Interviewer: The target is alkylmercury lyase from Intrasporangiaceae, possibly a single domain of it: MNVELLVIPQCPGLDEAARLLRTALNDIGLAQTPFTVEVIDTDERARSRGFAGSPAFVVDGVDLFASAEAAGSMACRVYSTPDGLRNVPAVRDLRQALKEQAAKAAGSDRGHPRSHRPRGV

The starting design is a 66-residue minibinder: PPKSFAIPISQNGPKEIDKAIKLLEKLIEEYKKRLKKDEKDEEDRKFLRFLERLYDYYKKKKKKLQ

Co-folded model of the target and the binder:
Amino acid sequence: MNVELLVIPQCPGLDEAARLLRTALNDIGLAQTPFTVEVIDTDERARSRGFAGSPAFVVDGVDLFASAEAAGSMACRVYSTPDGLRNVPAVRDLRQALKEQAAKAAGSDRGHPRSHRPRGV
Amino acid sequence: PPKSFAIPISQNGPKEIDKAIKLLEKLIEEYKKRLKKDEKDEEDRKFLRFLERLYDYYKKKKKKLQ
């Protein structure tokens, strides 16, 4: 499971987005899952990544909150939450989106978590 | 379904800059009204500050096109 946080330079929501992502991963039992931060600093890089605005939460190449209209350019992102528009998603929505992507990864592979579990402990 | 949208910040034509400015003006006014009704909403205040910074960015960008 490859987790990435994509941001534009000097993204004002970077610190909050990173804390939110760590919290959400911990909350769903993925405390050992690292993530990387990638800076999208050109429109060419934004197009090649299908970037839909900063901050973006990407798991296994899938933007968790993308609309069908990815911008493909350097952009800010606005998230709809139950309490209004924000720079970052609600943590509950991020947890749910991460759970759904983790379930897809597990269903498409050899059941890695079960293969790693010792028997008889 | 997840709901989010982008506000581009790279090289934009004059029409796209004007469109972004108009959107930001509407959102800034909306969030100022929300804060009058609930002055202690720190998340709304933080988002309003973000909108205002982005608005200033676009105003400067428009001025440079002159």
């Amino acid at each position: 499971m490859n987790v990435e946080l994509l941001v534009i330079p000097q993204c004002p929501g970077l610190d909050e987005a990173a804390r939110l992502l760590r919290t959400a991963l911990n909350d769903i039992g993925l405390a050992q899952t690292p993530f990387t931060v990638e800076v999208i600093d050109t429109d060419e890089r934004a197009r090649s990544r299908g970037f839909a605005g900063s901050p973006a939460f990407v798991v296994d190449g899938v933007d968790l909150f993308a609309s069908a209209e990815a911008a493909g350019s350097m952009a800010c992102r606005v998230y709809s939450t139950p309490d209004g528009l924000r720079n970052v998603p609600a943590v509950r929505d991020l947890r749910q989106a991460l759970k759904e992507q983790a379930a897809k990864a597990a269903g498409s592979d050899r059941g890695h978590p079960r293969s790693h579990r010792p028997r008889g402990v | 379904p997840p709901k989010s949208f982008a506000i581009p910040i790279s090289q934009n034509g004059p029409k796209e800059i004007d469109k972004a400015i108009k959107l930001l003006e509407k959102l800034i006014e909306e969030y100022k009204k929300r804060l009058k009704k609930d002055e202690k909403d720190e998340e709304d205040r933080k988002f309003l500050r973000f909108l205002e910074r982005l608005y200033d960015y676009y105003k400067k960008k428009k001025k440079k096109l002159q």

Where do they meet?

Designer: The binder's strand and flanking loops pair with the target's backbone at M74, C76, V78 and S80. Its first helix reaches target D83 and L85, and its second lies near target P12, E16 and R86. Every structure here, and every gain or loss in binding, is computed rather than measured.

Interviewer: The first trial makes F5→V in the strand and I9→V just beyond it. Binder F5 packs against target V78, and I9 against target M74 and A75. What happens?

Designer: The variant is expected to be a weaker binder, so the starting design remains the baseline. V9 keeps isoleucine's contacts, but V5 holds only its backbone hydrogen bond. Losing the ring's packing is the likelier cost.

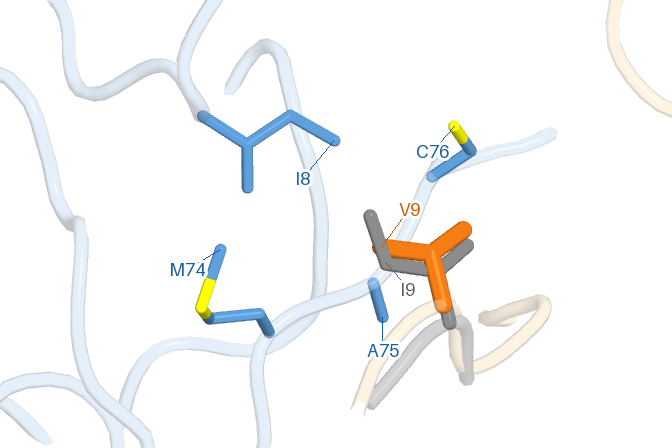
I9→V beside target M74 and A75, with the old side chain gray, the new one orange and target residues blue. Here and below, any dashes link polar atoms that lie close in one sampled model; the text goes by what most predictions agree on, which may be fewer bonds.

Interviewer: Next come E30→I in the first helix, and E43→D and D44→N in the second. Binder E30 has no steady partner, E43 lies near target E16 and R86, and D44 forms a salt bridge with that arginine.

Designer: This is expected to be a stronger binder and becomes the baseline. D43 forms a salt bridge with target R19, though it still sits near the like-charged E16. I30 grazes target L85, N44 gives up its bridge, and binder L27 now packs against target V78. The new charge pairing may help, but the three substitutions share the credit.

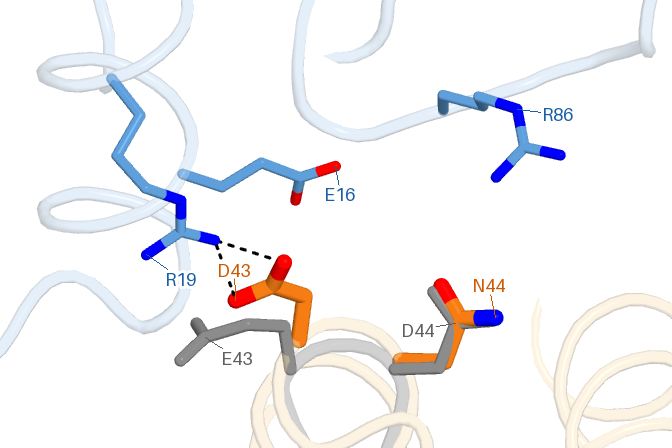
E43→D and D44→N near target E16, R19 and R86, with the old binder laid onto the new pose.

Interviewer: What about P8→N with F50→Y? The strand's P8 brushes target M74 and A75, while F50, in the second helix, rests against target I8, P12 and C76.

Designer: A weaker binder is expected. N8 gains a hydrogen bond to target S73, but Y50 loses I8. A hydroxyl may suit this nonpolar patch poorly.

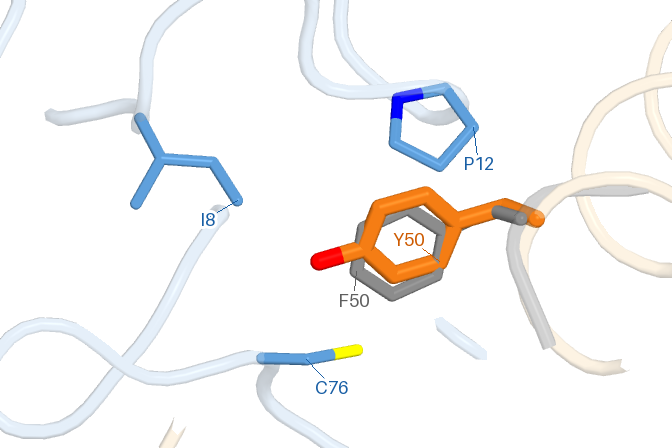
F50→Y beside target I8, P12 and C76.

Interviewer: Now K3→Q, K26→I and L27→A. Binder K3, in the opening loop, bonds to target S80 backbone to backbone. In the first helix, K26 skims target L85, and L27 packs against V78 and L85.

Designer: That is expected to be a much weaker binder. Q3 keeps the backbone bond, but neither I26 nor A27 holds a steady contact. Alanine probably leaves a gap where leucine covered two hydrophobic side chains.

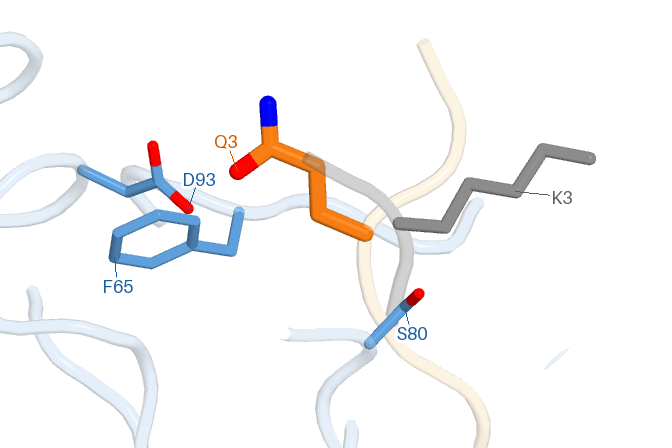
K3→Q with target F65, S80 and D93.

Interviewer: Suppose we take I9→Y, Q11→M and Y31→F. Binder I9 touches target I8, M74 and A75, the loop's Q11 has no steady partner, and Y31, in the first helix, hydrogen-bonds to target N87's backbone.

Designer: We expect a weaker binder. Y9 loses A75, M11 finds no partner, and F31 trades the hydrogen bond for packing against target L85. Either the bulk at 9 or the missing hydroxyl at 31 could be responsible.

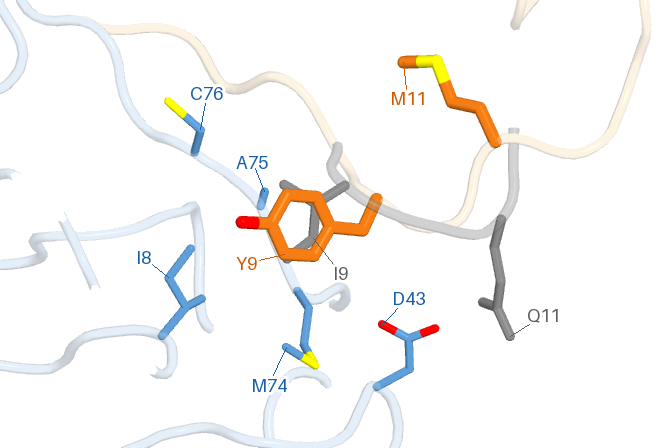
I9→Y and Q11→M near target I8, M74 and A75.

Interviewer: And F5→I, Y31→Q and R34→K? Binder F5 now covers target V78 and L85, Y31 bonds to target N87, and the first helix's R34 bonds to the target backbone at D83 and L85 while leaning on R86.

Designer: Together they are expected to make a weaker binder. Q31 bonds to L85's backbone instead, and K34 keeps both bonds but stops packing against R86. I5 loses the ring's packing, suggesting that hydrophobicity without reach is insufficient.

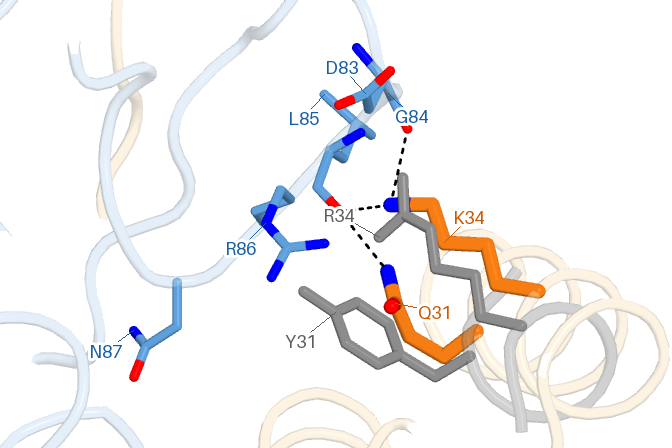
R34→K and Y31→Q along target residues D83 to N87.

Interviewer: Another trial pairs S4→N with I9→V. The strand's S4 hydrogen-bonds to target R77 and the backbone of F65, and packs against R77 and Y79. Binder I9 meets target I8, M74 and A75.

Designer: The pair is expected to give a stronger binder, and both substitutions enter the baseline. N4 keeps both hydrogen bonds and the Y79 packing, and V9 keeps M74 and A75. With no contact gained, the structure offers little explanation. It does support suspecting F5→V in the first trial.

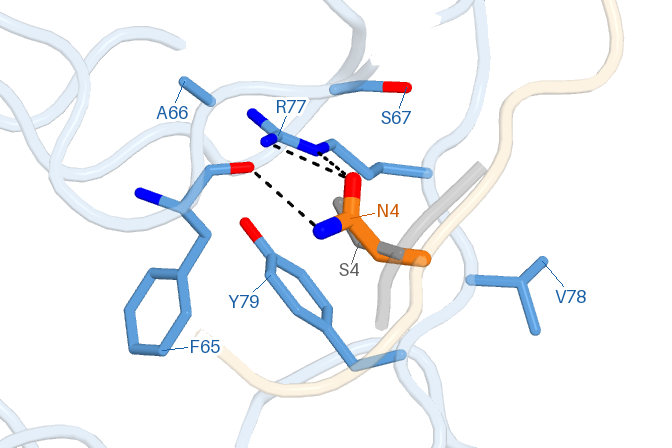
S4→N among target F65, R77 and Y79.

Interviewer: Then K3→A, N4→Y and K26→E. Binder K3 has its backbone bond to target S80, N4 bonds to target F65 and R77, and K26 grazes target L85.

Designer: A much weaker binder is expected here. A3 and E26 keep those contacts. Y4 packs against target S67, R77 and Y79 but loses both hydrogen bonds, so the spot probably favors a small polar group. Removing two lysines could also matter.

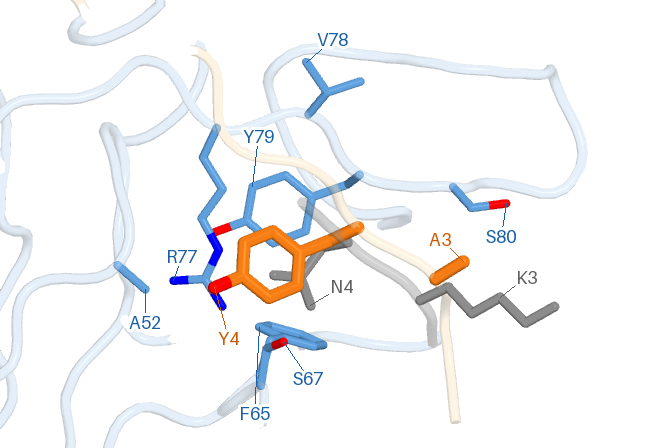
N4→Y and K3→A near target F65, R77, Y79 and S80.

Interviewer: How do K26→Y, K46→L and F50→Y fare? Binder K26 skims target L85. In the second helix, K46 lies on target P12 and forms a salt bridge with D15, while F50 covers target I8, P12 and C76.

Designer: The result is expected to be a weaker binder. Y26 packs against L85, but L46 cannot pair with D15, and Y50 again loses I8. Those losses plausibly outweigh the added packing.

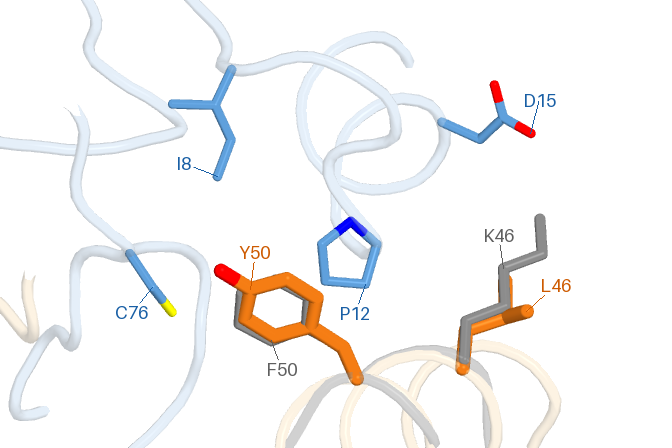
F50→Y and K46→L beside target I8, P12, D15 and C76.

Interviewer: Consider K3→L with K46→G, replacing the lysine bonded to target S80 and the one touching target P12 and D15.

Designer: This one is expected to be a far weaker binder. L3 retains the backbone bond, whereas G46 loses the salt bridge and only brushes P12. Glycine also tends to destabilize helices, which may add to the cost.

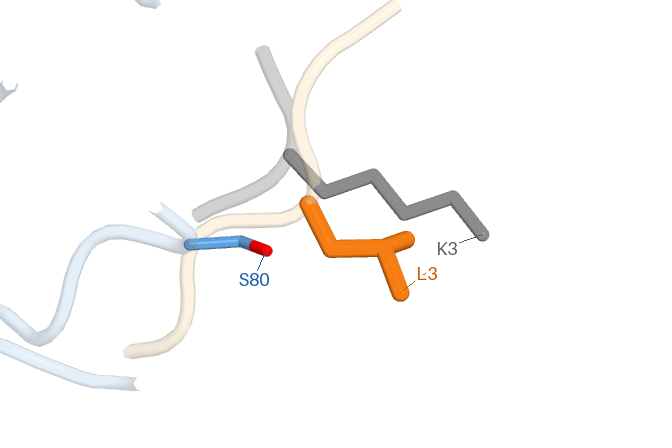
K3→L beside target S80.

Interviewer: What of A6→E, I7→E and K46→M? In the strand, A6 lightly touches target A52, A75, C76 and R77, and I7 pairs with C76's backbone. Binder K46 bridges to target D15.

Designer: We expect a much weaker binder, and no reliable bound arrangement emerges, so new contacts cannot be read. Two adjacent negative charges may disrupt the strand pairing, and methionine cannot form a salt bridge.

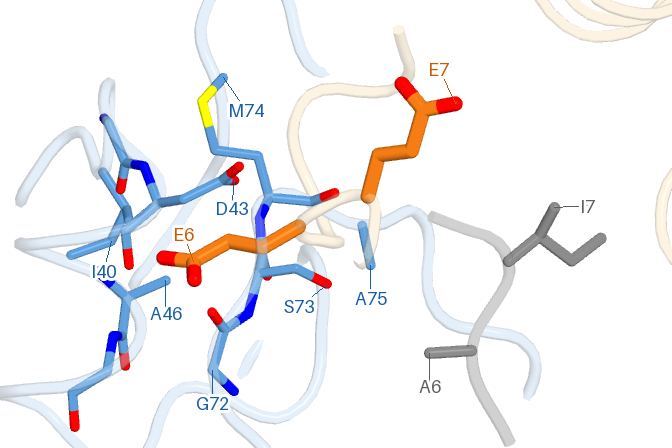
A6→E and I7→E laid onto the earlier design's pose, near target S73, M74 and A75.

Interviewer: Take K26→Y, Y31→V and K46→T. Binder K26 grazes target L85, Y31 now only brushes target L85, R86 and N87, and K46 meets target P12 and D15.

Designer: That combination is expected to be a weaker binder. Y26 packs against L85, while V31 has no steady contact. T46 keeps P12 but loses D15, again pointing toward the charge. Binder P2 also loses target F65 and D93.

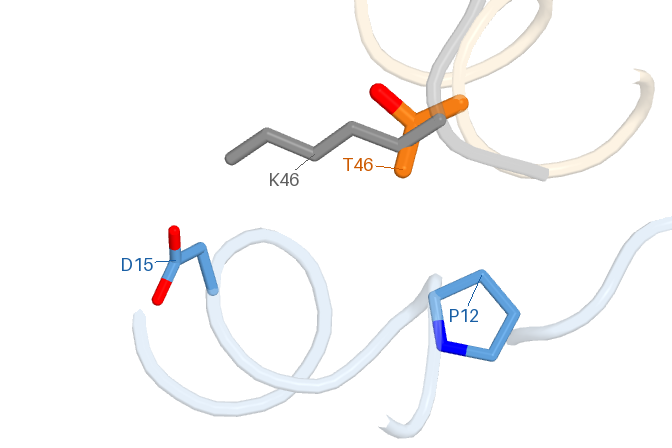
K46→T beside target P12 and D15.

Interviewer: And V9→A, K26→H and L27→T? Binder V9 packs against target M74 and A75, K26 skims target L85, and L27 covers target V78 and L85.

Designer: A far weaker binder is expected. A9 loses its packing against M74, and H26 and T27 have no steady partners. Shortening the side chains at 9 and 27 likely uncovers hydrophobic surface.

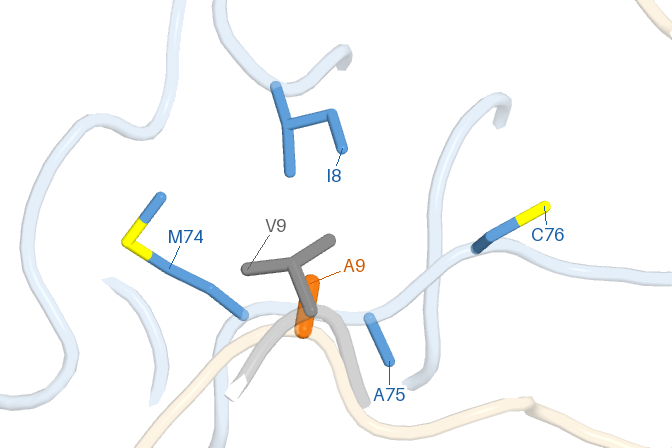
V9→A beside target M74 and A75.

Interviewer: Now V9→I, L27→A and K46→G. Binder V9 rests on target M74 and A75, L27 on target V78 and L85, and K46 on target P12, bridging to D15.

Designer: The variant is expected to be a much weaker binder. I9 adds target I8, but A27 and G46 lose their contacts. Since earlier baselines carry isoleucine at 9, the two truncations are the likelier causes.

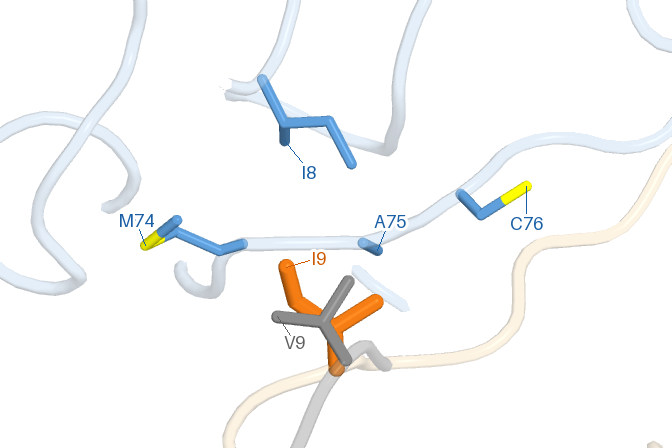
V9→I beside target I8, M74 and A75.

Interviewer: What follows from F5→V with D43→E? Binder F5 packs against target V78 and L85, and binder D43 lies against target E16 and bridges to R19.

Designer: They are expected to yield a far weaker binder. E43 keeps both the bridge and the packing, while V5 retains only its backbone bond. That again implicates the missing ring, though it is not isolated.

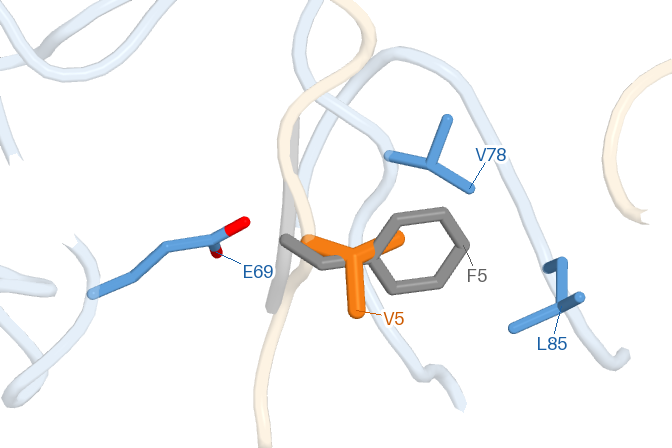
F5→V near target V78 and L85.

Interviewer: How about K3→R and L27→F? Binder K3 bonds to target S80's backbone, and L27 packs against target V78 and L85.

Designer: This too is expected to be a much weaker binder. R3 and F27 keep the same partners, so the contacts don't explain it. Position 27 may need leucine's particular shape, or position 3 may prefer lysine.

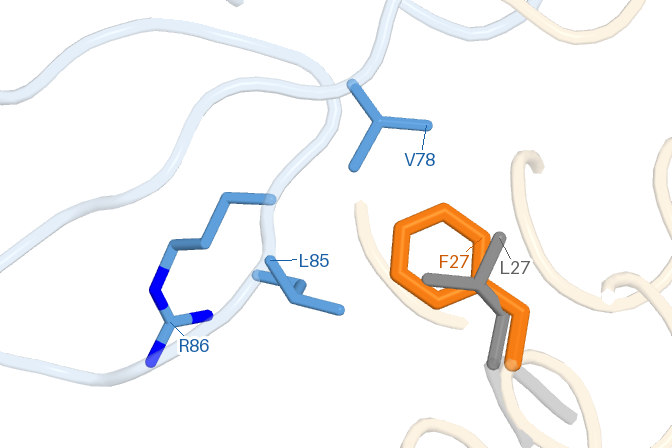
L27→F near target V78, L85 and R86.

Interviewer: Then F5→H, A6→R and I7→L, all in the strand. Binder F5 covers target V78 and L85, A6 brushes target A52 and A75 through R77, and I7 pairs with target C76.

Designer: We expect a weaker binder. R6 adds hydrogen bonds to target A52, A70 and S73, and L7 packs against C76. However, H5 loses the ring's packing, and binder F50 loses target I8. The new polar contacts apparently fail to compensate.

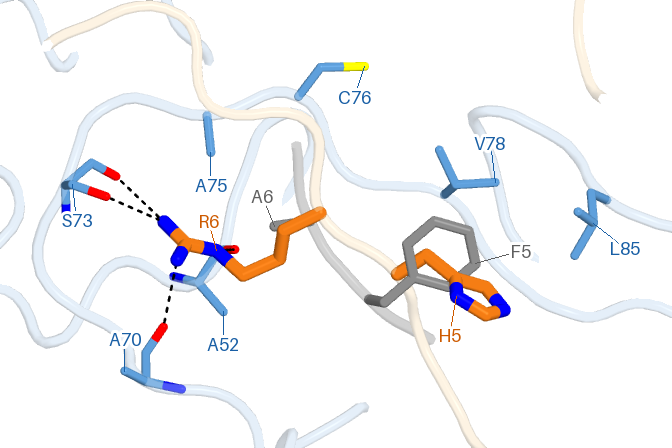
A6→R and F5→H near target A52, A70, S73, V78 and L85.

Interviewer: Which design comes out best overall?

Designer: The baseline carrying S4→N, I9→V, E30→I, E43→D and D44→N. It is expected to be a much stronger binder than the start, and its interface is confidently predicted: PPKNFAIPVSQNGPKEIDKAIKLLEKLIEIYKKRLKKDEKDEDNRKFLRFLERLYDYYKKKKKKLQ

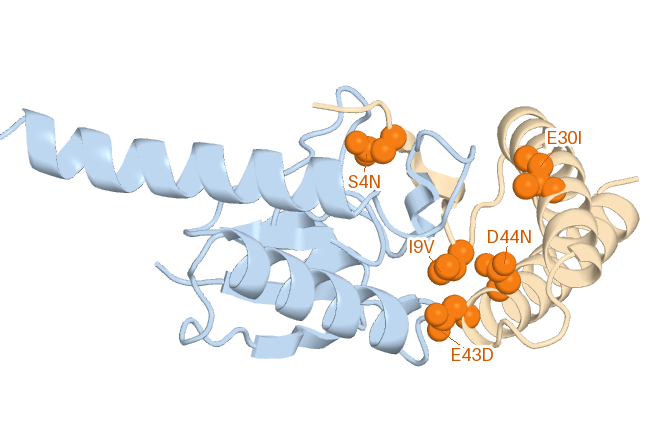
The final complex, with the target pale blue, the binder pale orange and side chains that differ from the start as orange spheres.

Interviewer: So what does this target want from a binder?

Designer: The predictions favor backbone pairing from binder positions 3, 5, 7 and 9 to target S80, V78, C76 and M74. They favor a small hydrogen-bonding side chain at 4, a branched hydrophobic one at 9, and phenylalanine at 5 with leucine at 27 to cover target V78 and L85. Binder F47 and F50 cover target P12 and C76, while R34 holds the backbone at target D83 and L85. An acid at 43 pairs with target R19, and lysine at 46 with target D15.

They disfavor smaller side chains at 5 and 27, phenylalanine at 27, tyrosine at 4 or 50, paired acids at 6 and 7, and losing the charge at 46. Every replacement of binder K3 also accompanies a large predicted loss, without a visible reason. Because substitutions always come in groups, each single-position preference remains an inference.